Reading side-chain swaps in a minibinder

The target is a nuclear transport factor 2 family protein from Archangium. Its site combines a largely hydrophobic N-terminal helix with part of another helix and several loops, including the C-terminal tail.

Target sequence: MTISNFSARLMFVMSLLVAGQSLASPKKDKDPAFECPKLSKKLSAEEVFTGRMEALLDGNLDLAFCYYAEDAVIVLPGSVVQGREQARIAFMNFGSVFGGLIPHPSSVTIAGEVVLATFSLVTPHASVQDGADTFVIRDGRIQAQTVHASIVFHAP

Starting binder, 65 residues with two helices: MSEKEGMIEFLYYLKDILDKQTKELLDNLKKNGDDTPEGINKVFKWRDMVIKELDEMIEELKKEN

Backbone model:
């Protein structure tokens, strides 16, 4: 199994872990009264990216995913997560694997509707040495996001 | 440690995560009043499916050397 094929299969296993959460989610996992604030559809790509990132760093996942279009797609090596709610669930499960750490971007490049953010992350089990997300942002919302990372694995 | 050895270690770590998630799901079934034989069987079927994928990945990595 190649490193690139491994990443795709790993993302597939992560999607299986996400699917399991729907079998018996705790009823208080989400604030039942939460509604997204009325975010302007005229927010710039930078404002959307920054708003999402600040919400993630504050631990406010409900707010962070308000910056996504309802039908947004997250493209991973070998898989796709369709829909904002599914993306939110996937992010929670990825967070638990990486100890809940949210990396600050190493660089952010904006070209019209497109944002490229690079990042690195160190956890006890693995490091992301050169991670890159691309966001397509239109009408003040993330319409698509791609995720790619080079992962170096550690012995415990 | 080789990158392949690190990949295998990470897959075992995911098996540990799966064990914890399975326990949490069973506890949530009980809390929700959904700990019926059907509900419990769905959780174990899911766990077995994930284990199968993880074990296949581990075996494929071992066969490459």
């Amino acid at each position: 199994m190649t490193i690139s094929n491994f990443s795709a299969r790993l993302m597939f296993v992560m999607s299986l872990l996400v699917a399991g959460q729907s079998l018996a989610s705790p009823k208080k996992d989400k604030d039942p009264a939460f509604e997204c604030p009325k975010l302007s559809k005229k927010l710039s790509a930078e404002e959307v990216f920054t708003g999402r990132m600040e919400a993630l760093l504050d631990g406010n996942l409900d707010l962070a995913f308000c910056y996504y279009a309802e039908d947004a797609v997250i493209v991973l090596p070998g898989s796709v997560v369709q829909g904002r709610e599914q993306a939110r669930i996937a992010f929670m499960n990825f967070g638990s694997v990486f100890g809940g750490l949210i990396p600050h971007p190493s660089s952010v490049t904006i070209a019209g509707e497109v944002v490229l953010a690079t990042f690195s992350l160190v956890t006890p089990h693995a490091s992301v040495q050169d991670g890159a997300d691309t966001f397509v942002i239109r009408d003040g919302r993330i319409q698509a996001q791609t995720v790619h990372a080079s992962i170096v694995f550690h012995a415990p | 440690m080789s990158e392949k050895e690190g990949m295998i270690e990470f897959l075992y770590y995911l098996k540990d995560i799966l064990d914890k998630q399975t326990k949490e799901l069973l506890d949530n079934l009980k809390k929700n009043g959904d700990d019926t034989p059907e509900g419990i069987n769905k959780v174990f079927k899911w766990r077995d499916m994930v284990i199968k994928e993880l074990d296949e990945m581990i075996e494929e990595l071992k066969k490459e050397n």

All structures and binding effects here are computed, not measured. Each round is compared with the reference, the best design so far. Swaps always refer to the binder.

Q: Consider p.Met7Leu/p.Asn28Leu/p.Glu64Asp. Does it raise, lower, or preserve binding?

A: It lowers predicted binding. In the reference, binder Met7 lies against target Ile3, Phe6 and Phe153, while binder Asn28 and Glu64 hydrogen-bond to the target backbone. The variant cannot be placed reliably, and no single swap can be blamed.

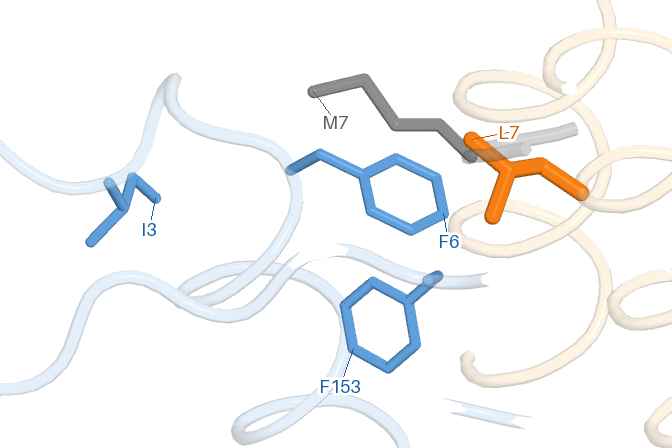
p.Met7Leu near target Ile3, Phe6 and Phe153, with the old side chain gray, the new orange and target residues blue. These views use one predicted model apiece and draw its polar contacts as dashes; some don't hold up in repeat predictions, and the text doesn't count them.

Q: Does p.Phe10Trp cost us anything in binding?

A: Yes, predicted binding is weaker. Binder Phe10, on the first helix, nestles among target Leu10, Val97, His125 and Phe153. The variant has no dependable placement; tryptophan may be too bulky here.

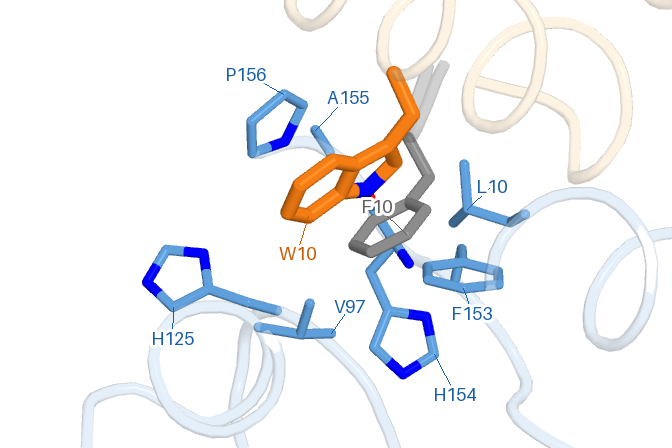
p.Phe10Trp near target Leu10, Val97, His125 and Phe153.

Q: Compared with the reference, does p.Glu60Asp improve binding?

A: No, modelled binding is on a par. The shorter acid on the second helix keeps its salt bridge to target Arg9, although binder Glu56 loses its own.

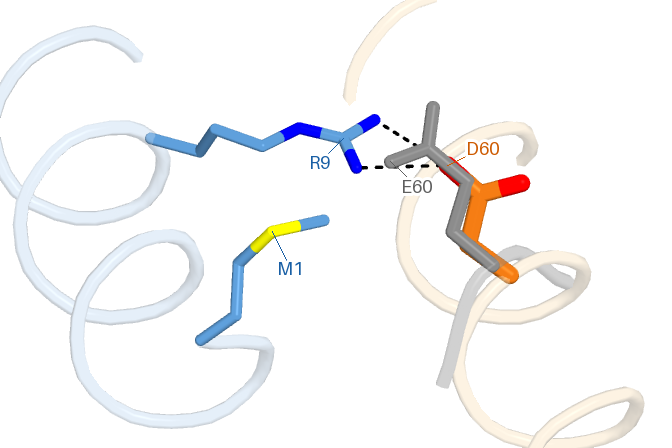
p.Glu60Asp near target Met1 and Arg9.

Q: Consider p.Gly6Trp/p.Met7Gln/p.Val50Ser. Does binding rise, fall, or hold?

A: Predicted binding falls, with no trustworthy bound arrangement. Tryptophan might crowd target Phe153, or serine might forfeit valine's hydrophobic contact with target Leu16, but the three swaps cannot be separated.

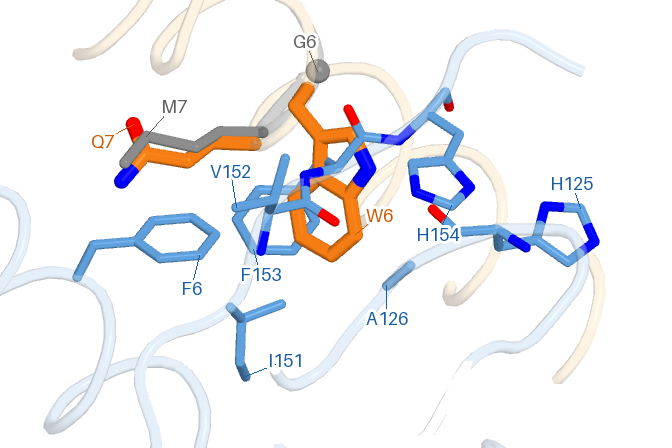
p.Gly6Trp/p.Met7Gln laid onto the reference pose, near target Phe6, His125 and Phe153.

Q: Does p.Glu53Ala cost us any binding?

A: No cost; computed binding holds. This second-helix swap gives up a salt bridge to target Arg9 and packing against target Phe12, and binder Glu56 loses its bridge too. These contacts appear dispensable.

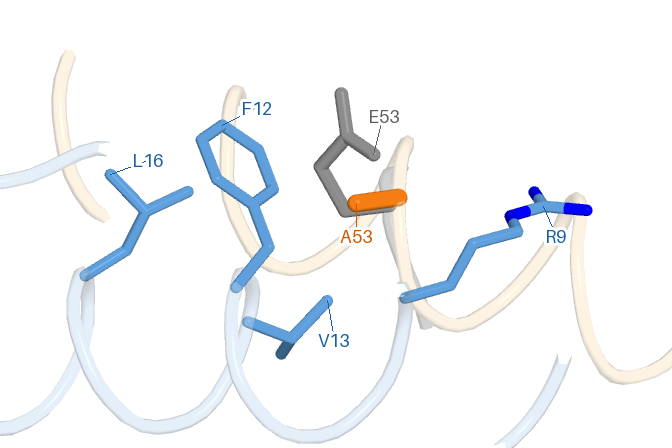
p.Glu53Ala near target Arg9, Phe12 and Val13.

Q: Does the p.Met7Lys version bind better than the reference?

A: Yes, predicted binding improves greatly, and this becomes the reference. Lysine keeps contact with target Phe6 and Phe153 but leaves Ile3. Nearby, binder Phe10 reaches target Phe98, and binder Tyr13 gains a hydrogen bond to target His125. Lysine can pack with its carbon chain while its charge stays in water, which may let the first helix settle better.

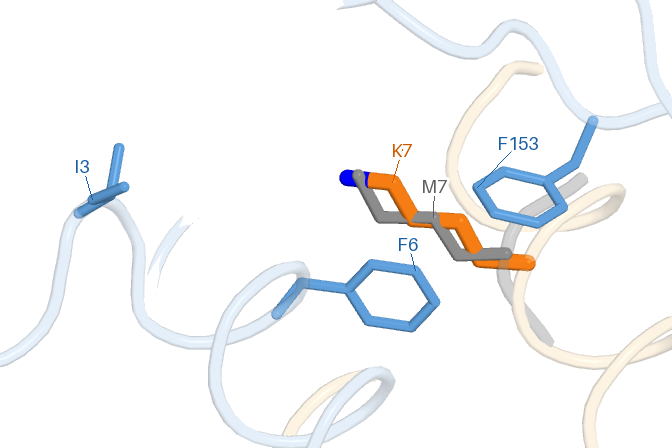
p.Met7Lys near target Ile3, Phe6 and Phe153.

Q: Consider p.Leu11Phe/p.Tyr13Met/p.Leu25Val. Does it raise, lower, or preserve binding?

A: It sharply lowers predicted binding, leaving the pose uncertain. Binder Leu11 had rested on target Phe6, and binder Leu25 on target Gly20 and Ala24. Both change shape, and methionine lacks tyrosine's hydrogen-bonding hydroxyl. Any of these could contribute.

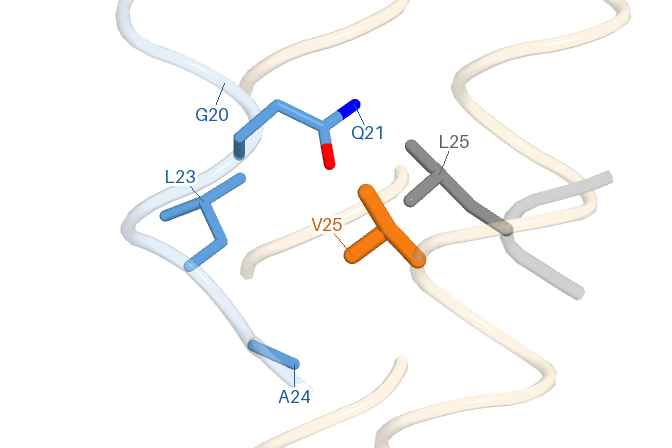
p.Leu25Val near target Gly20 and Ala24.

Q: Does p.Gln21Met cost us anything?

A: Yes, a great deal of predicted binding. The first-helix glutamine only grazes target Leu17 and Gln21, whereas methionine packs against both. However, binder Phe10 loses target Phe98, and binder Tyr13 loses its hydrogen bond to target His125. The local gain may disturb more valuable contacts.

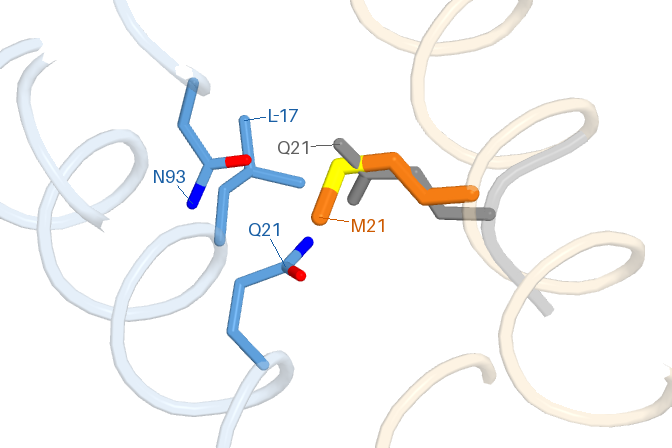
p.Gln21Met near target Leu17, Gln21 and Asn93.

Q: Against the reference, does p.Asn32Tyr improve binding?

A: No, modelled binding declines steeply. Asparagine, late in the first helix, hydrogen-bonds to the backbone of target Ser25, which tyrosine merely brushes. Binder Tyr13 also loses its bond to target His125. A small amide probably suits this loop better than a ring.

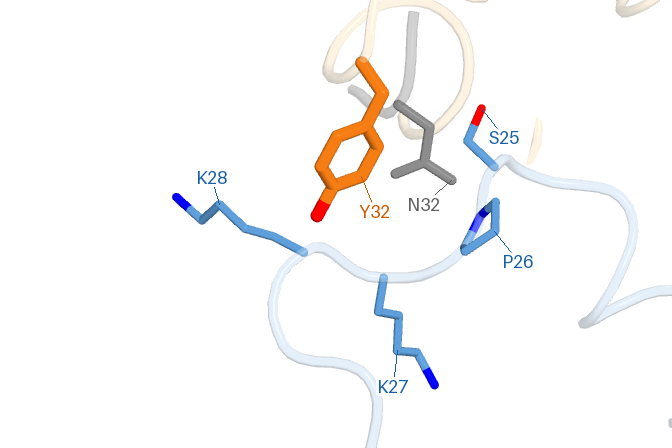
p.Asn32Tyr near target Ser25 and Lys28.

Q: Consider p.Glu3Gln/p.Gly6Ala/p.Tyr13His. Does binding rise, fall, or hold?

A: Predicted binding rises, and all three swaps join the reference. Binder Gln3, unlike the glutamate, meets target Val152 and hydrogen-bonds to the backbone of target Phe153. Alanine, a better helix former than glycine, rests its methyl against that phenylalanine. Histidine retains hydrogen bonds to target His125 and the Val97 backbone. The credit belongs to the set.

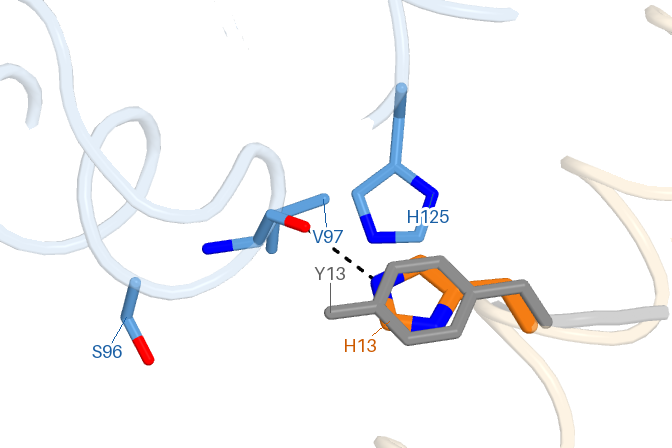
p.Tyr13His near target Ser96, Val97 and His125.

Q: Does p.Glu53Val cost us any binding?

A: No, binding is expected to hold. Valine gives up the salt bridge to target Arg9 and lies against target Phe12 and Val13, apparently an even trade.

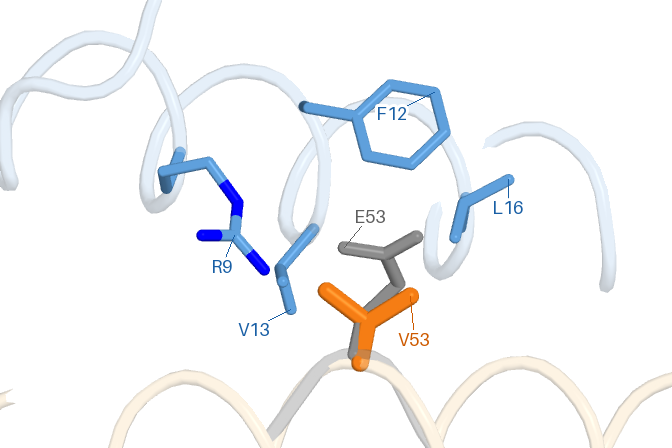
p.Glu53Val near target Arg9, Phe12 and Val13.

Q: Does the p.Ala6Leu version improve on the reference?

A: No, predicted binding is level. Leucine keeps target Phe153 and adds His154, while binder Met1 loses target Ala155. There seems to be room for bulk, but no reward.

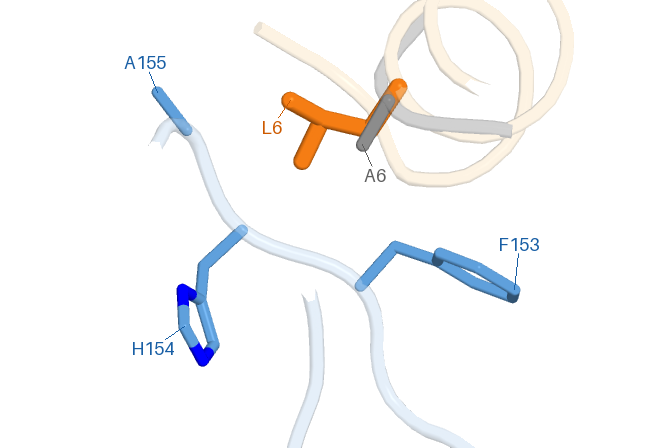
p.Ala6Leu near target Phe153, His154 and Ala155.

Q: Consider p.Met49Trp. Does it raise, lower, or preserve binding?

A: It preserves computed binding. Either side chain leans from the second helix onto target Leu16, and the large ring finds no additional partner.

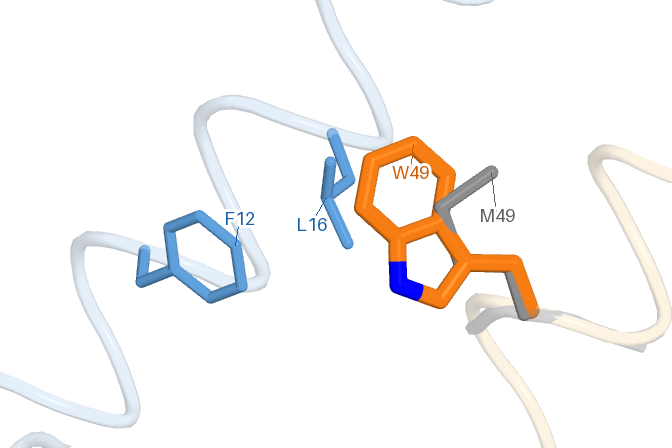
p.Met49Trp near target Phe12 and Leu16.

Q: Does p.Leu61Lys cost us anything?

A: No cost is predicted. Near the end of the second helix, lysine touches target Phe6 as leucine does, presumably through its carbon chain.

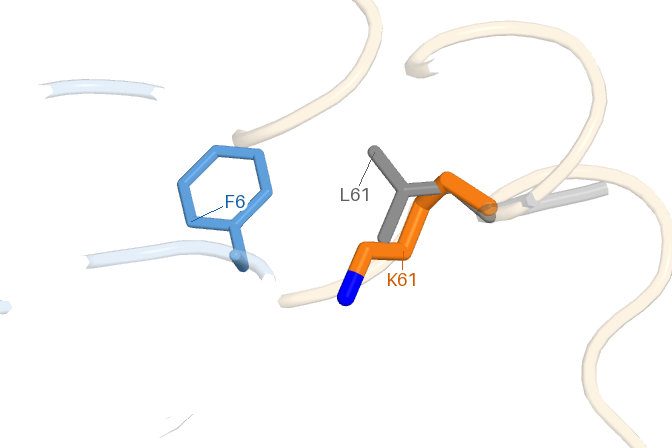
p.Leu61Lys near target Phe6.

Q: Compared with the reference, does p.Gln21Ile/p.Asn32Glu/p.Val43Trp improve binding?

A: No, predicted binding declines. Isoleucine adds packing with target Gln21, and tryptophan with target Gly20. Glutamate, however, loses asparagine's hydrogen bonds to target Ser25 and Lys27, and binder Trp46 loses its bond to the target Leu16 backbone. These losses may outweigh the packing, though no swap is isolated.

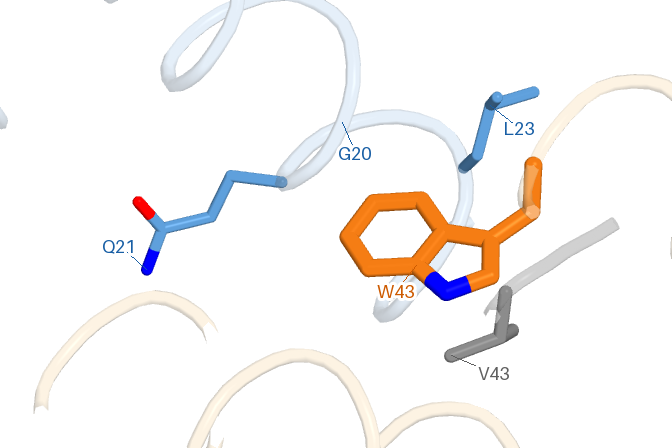
p.Val43Trp near target Gly20, Gln21 and Leu23.

Q: Consider p.His13Leu. Does binding rise, fall, or hold?

A: Modelled binding falls. Leucine still touches target His125, but its side chain cannot hydrogen-bond to that residue or to the target Val97 backbone. Tyrosine and histidine both can, suggesting that packing alone is insufficient here.

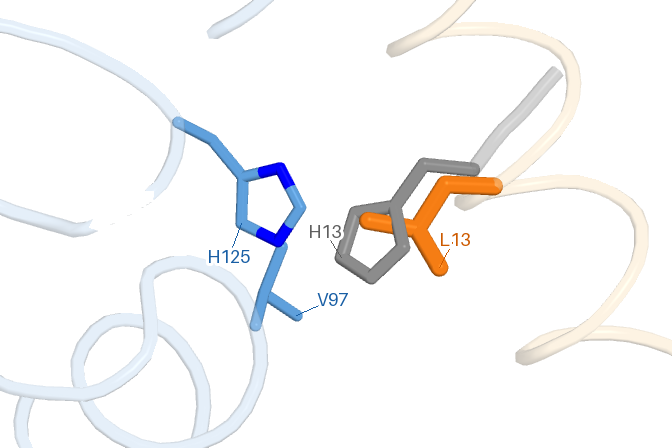
p.His13Leu near target Val97 and His125.

Q: Does p.Glu53Met cost us any binding?

A: No, predicted binding holds. Methionine drops the bridge to target Arg9 and stretches across target Phe12, Val13 and Leu16. As with alanine and valine, the charge seems optional.

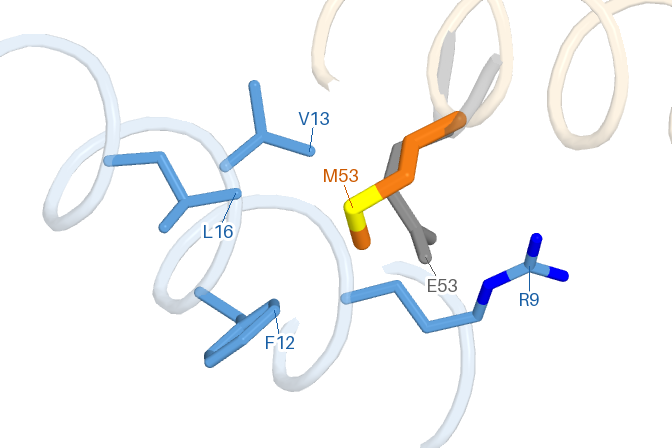
p.Glu53Met near target Arg9, Phe12, Val13 and Leu16.

Q: Does the p.Ala6Val/p.Phe10Arg/p.Val43Tyr version bind better than the reference?

A: No, predicted binding is far worse, and no credible pose emerges. Arginine puts a charge where phenylalanine sat among target Leu10, Val97, Phe98 and Phe153. That is a plausible cause, but the swaps facing target Phe153 and Leu23 may also matter.

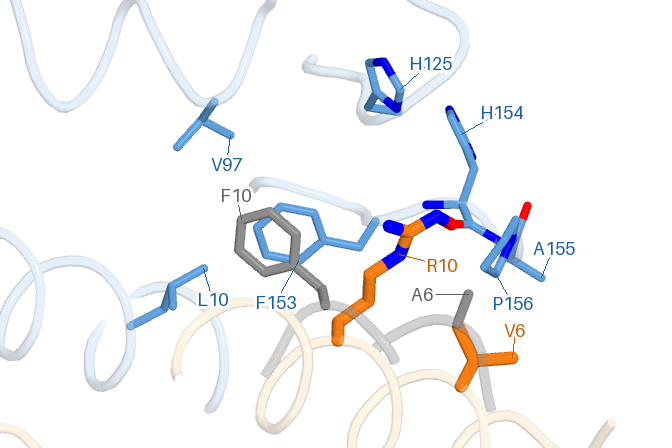
p.Ala6Val/p.Phe10Arg near target Leu10, Val97, His125 and Phe153.

Q: Consider p.Ile17Tyr. Does it raise, lower, or preserve binding?

A: It raises predicted binding and becomes the reference. The first-helix isoleucine has no lasting target contact. Tyrosine reaches target Leu17, Ser96 and Val97 and hydrogen-bonds to target Asn93. Its ring probably fills a gap between the two target helices while its hydroxyl finds a polar partner.

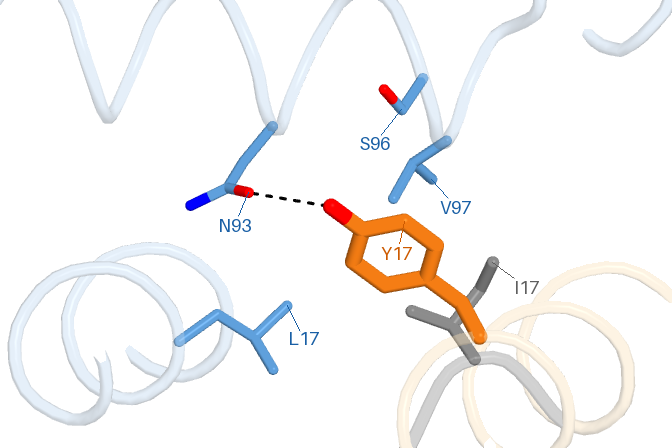
p.Ile17Tyr near target Leu17, Asn93, Ser96 and Val97.

The best design carries p.Glu3Gln/p.Gly6Ala/p.Met7Lys/p.Tyr13His/p.Ile17Tyr and is predicted to bind far better than the start, with a confidently modelled interface.

Final sequence: MSQKEAKIEFLYHLKDYLDKQTKELLDNLKKNGDDTPEGINKVFKWRDMVIKELDEMIEELKKEN

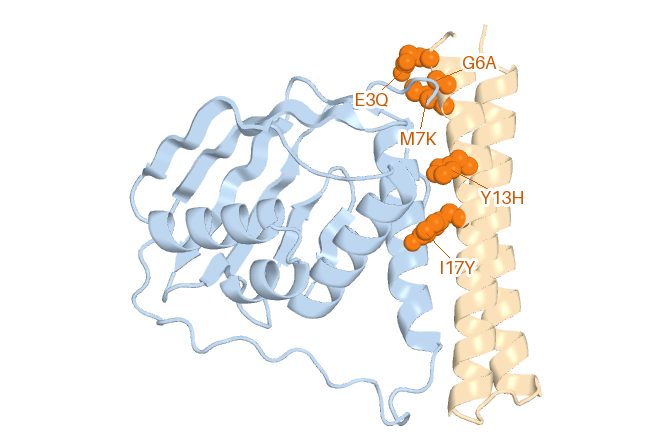
The final complex, target pale blue and binder pale orange, with side chains changed from the start as orange spheres.

Against this target, the predictions favor a first helix that combines close packing with well-placed hydrogen bonds. On the binder, that means lysine at 7 beside target Phe6 and Phe153, phenylalanine at 10 in the hydrophobic cluster, a hydrogen-bonding ring at 13 for target Val97 and His125, tyrosine at 17 toward target Asn93, and asparagine at 32 for the target loop backbone. Binder Gln3 and Ala6 are favored as a set with His13.

On the second helix, binder Trp46, Val50, Leu54 and Met57 cover the target's N-terminal helix, though none is tested alone. Binder positions 49, 53, 60 and 61 tolerate the swaps tried without gaining. The predictions disfavor tryptophan at 10, leucine at 13, methionine at 21 and tyrosine at 32 and, more broadly, extra packing that comes at the expense of existing hydrogen bonds.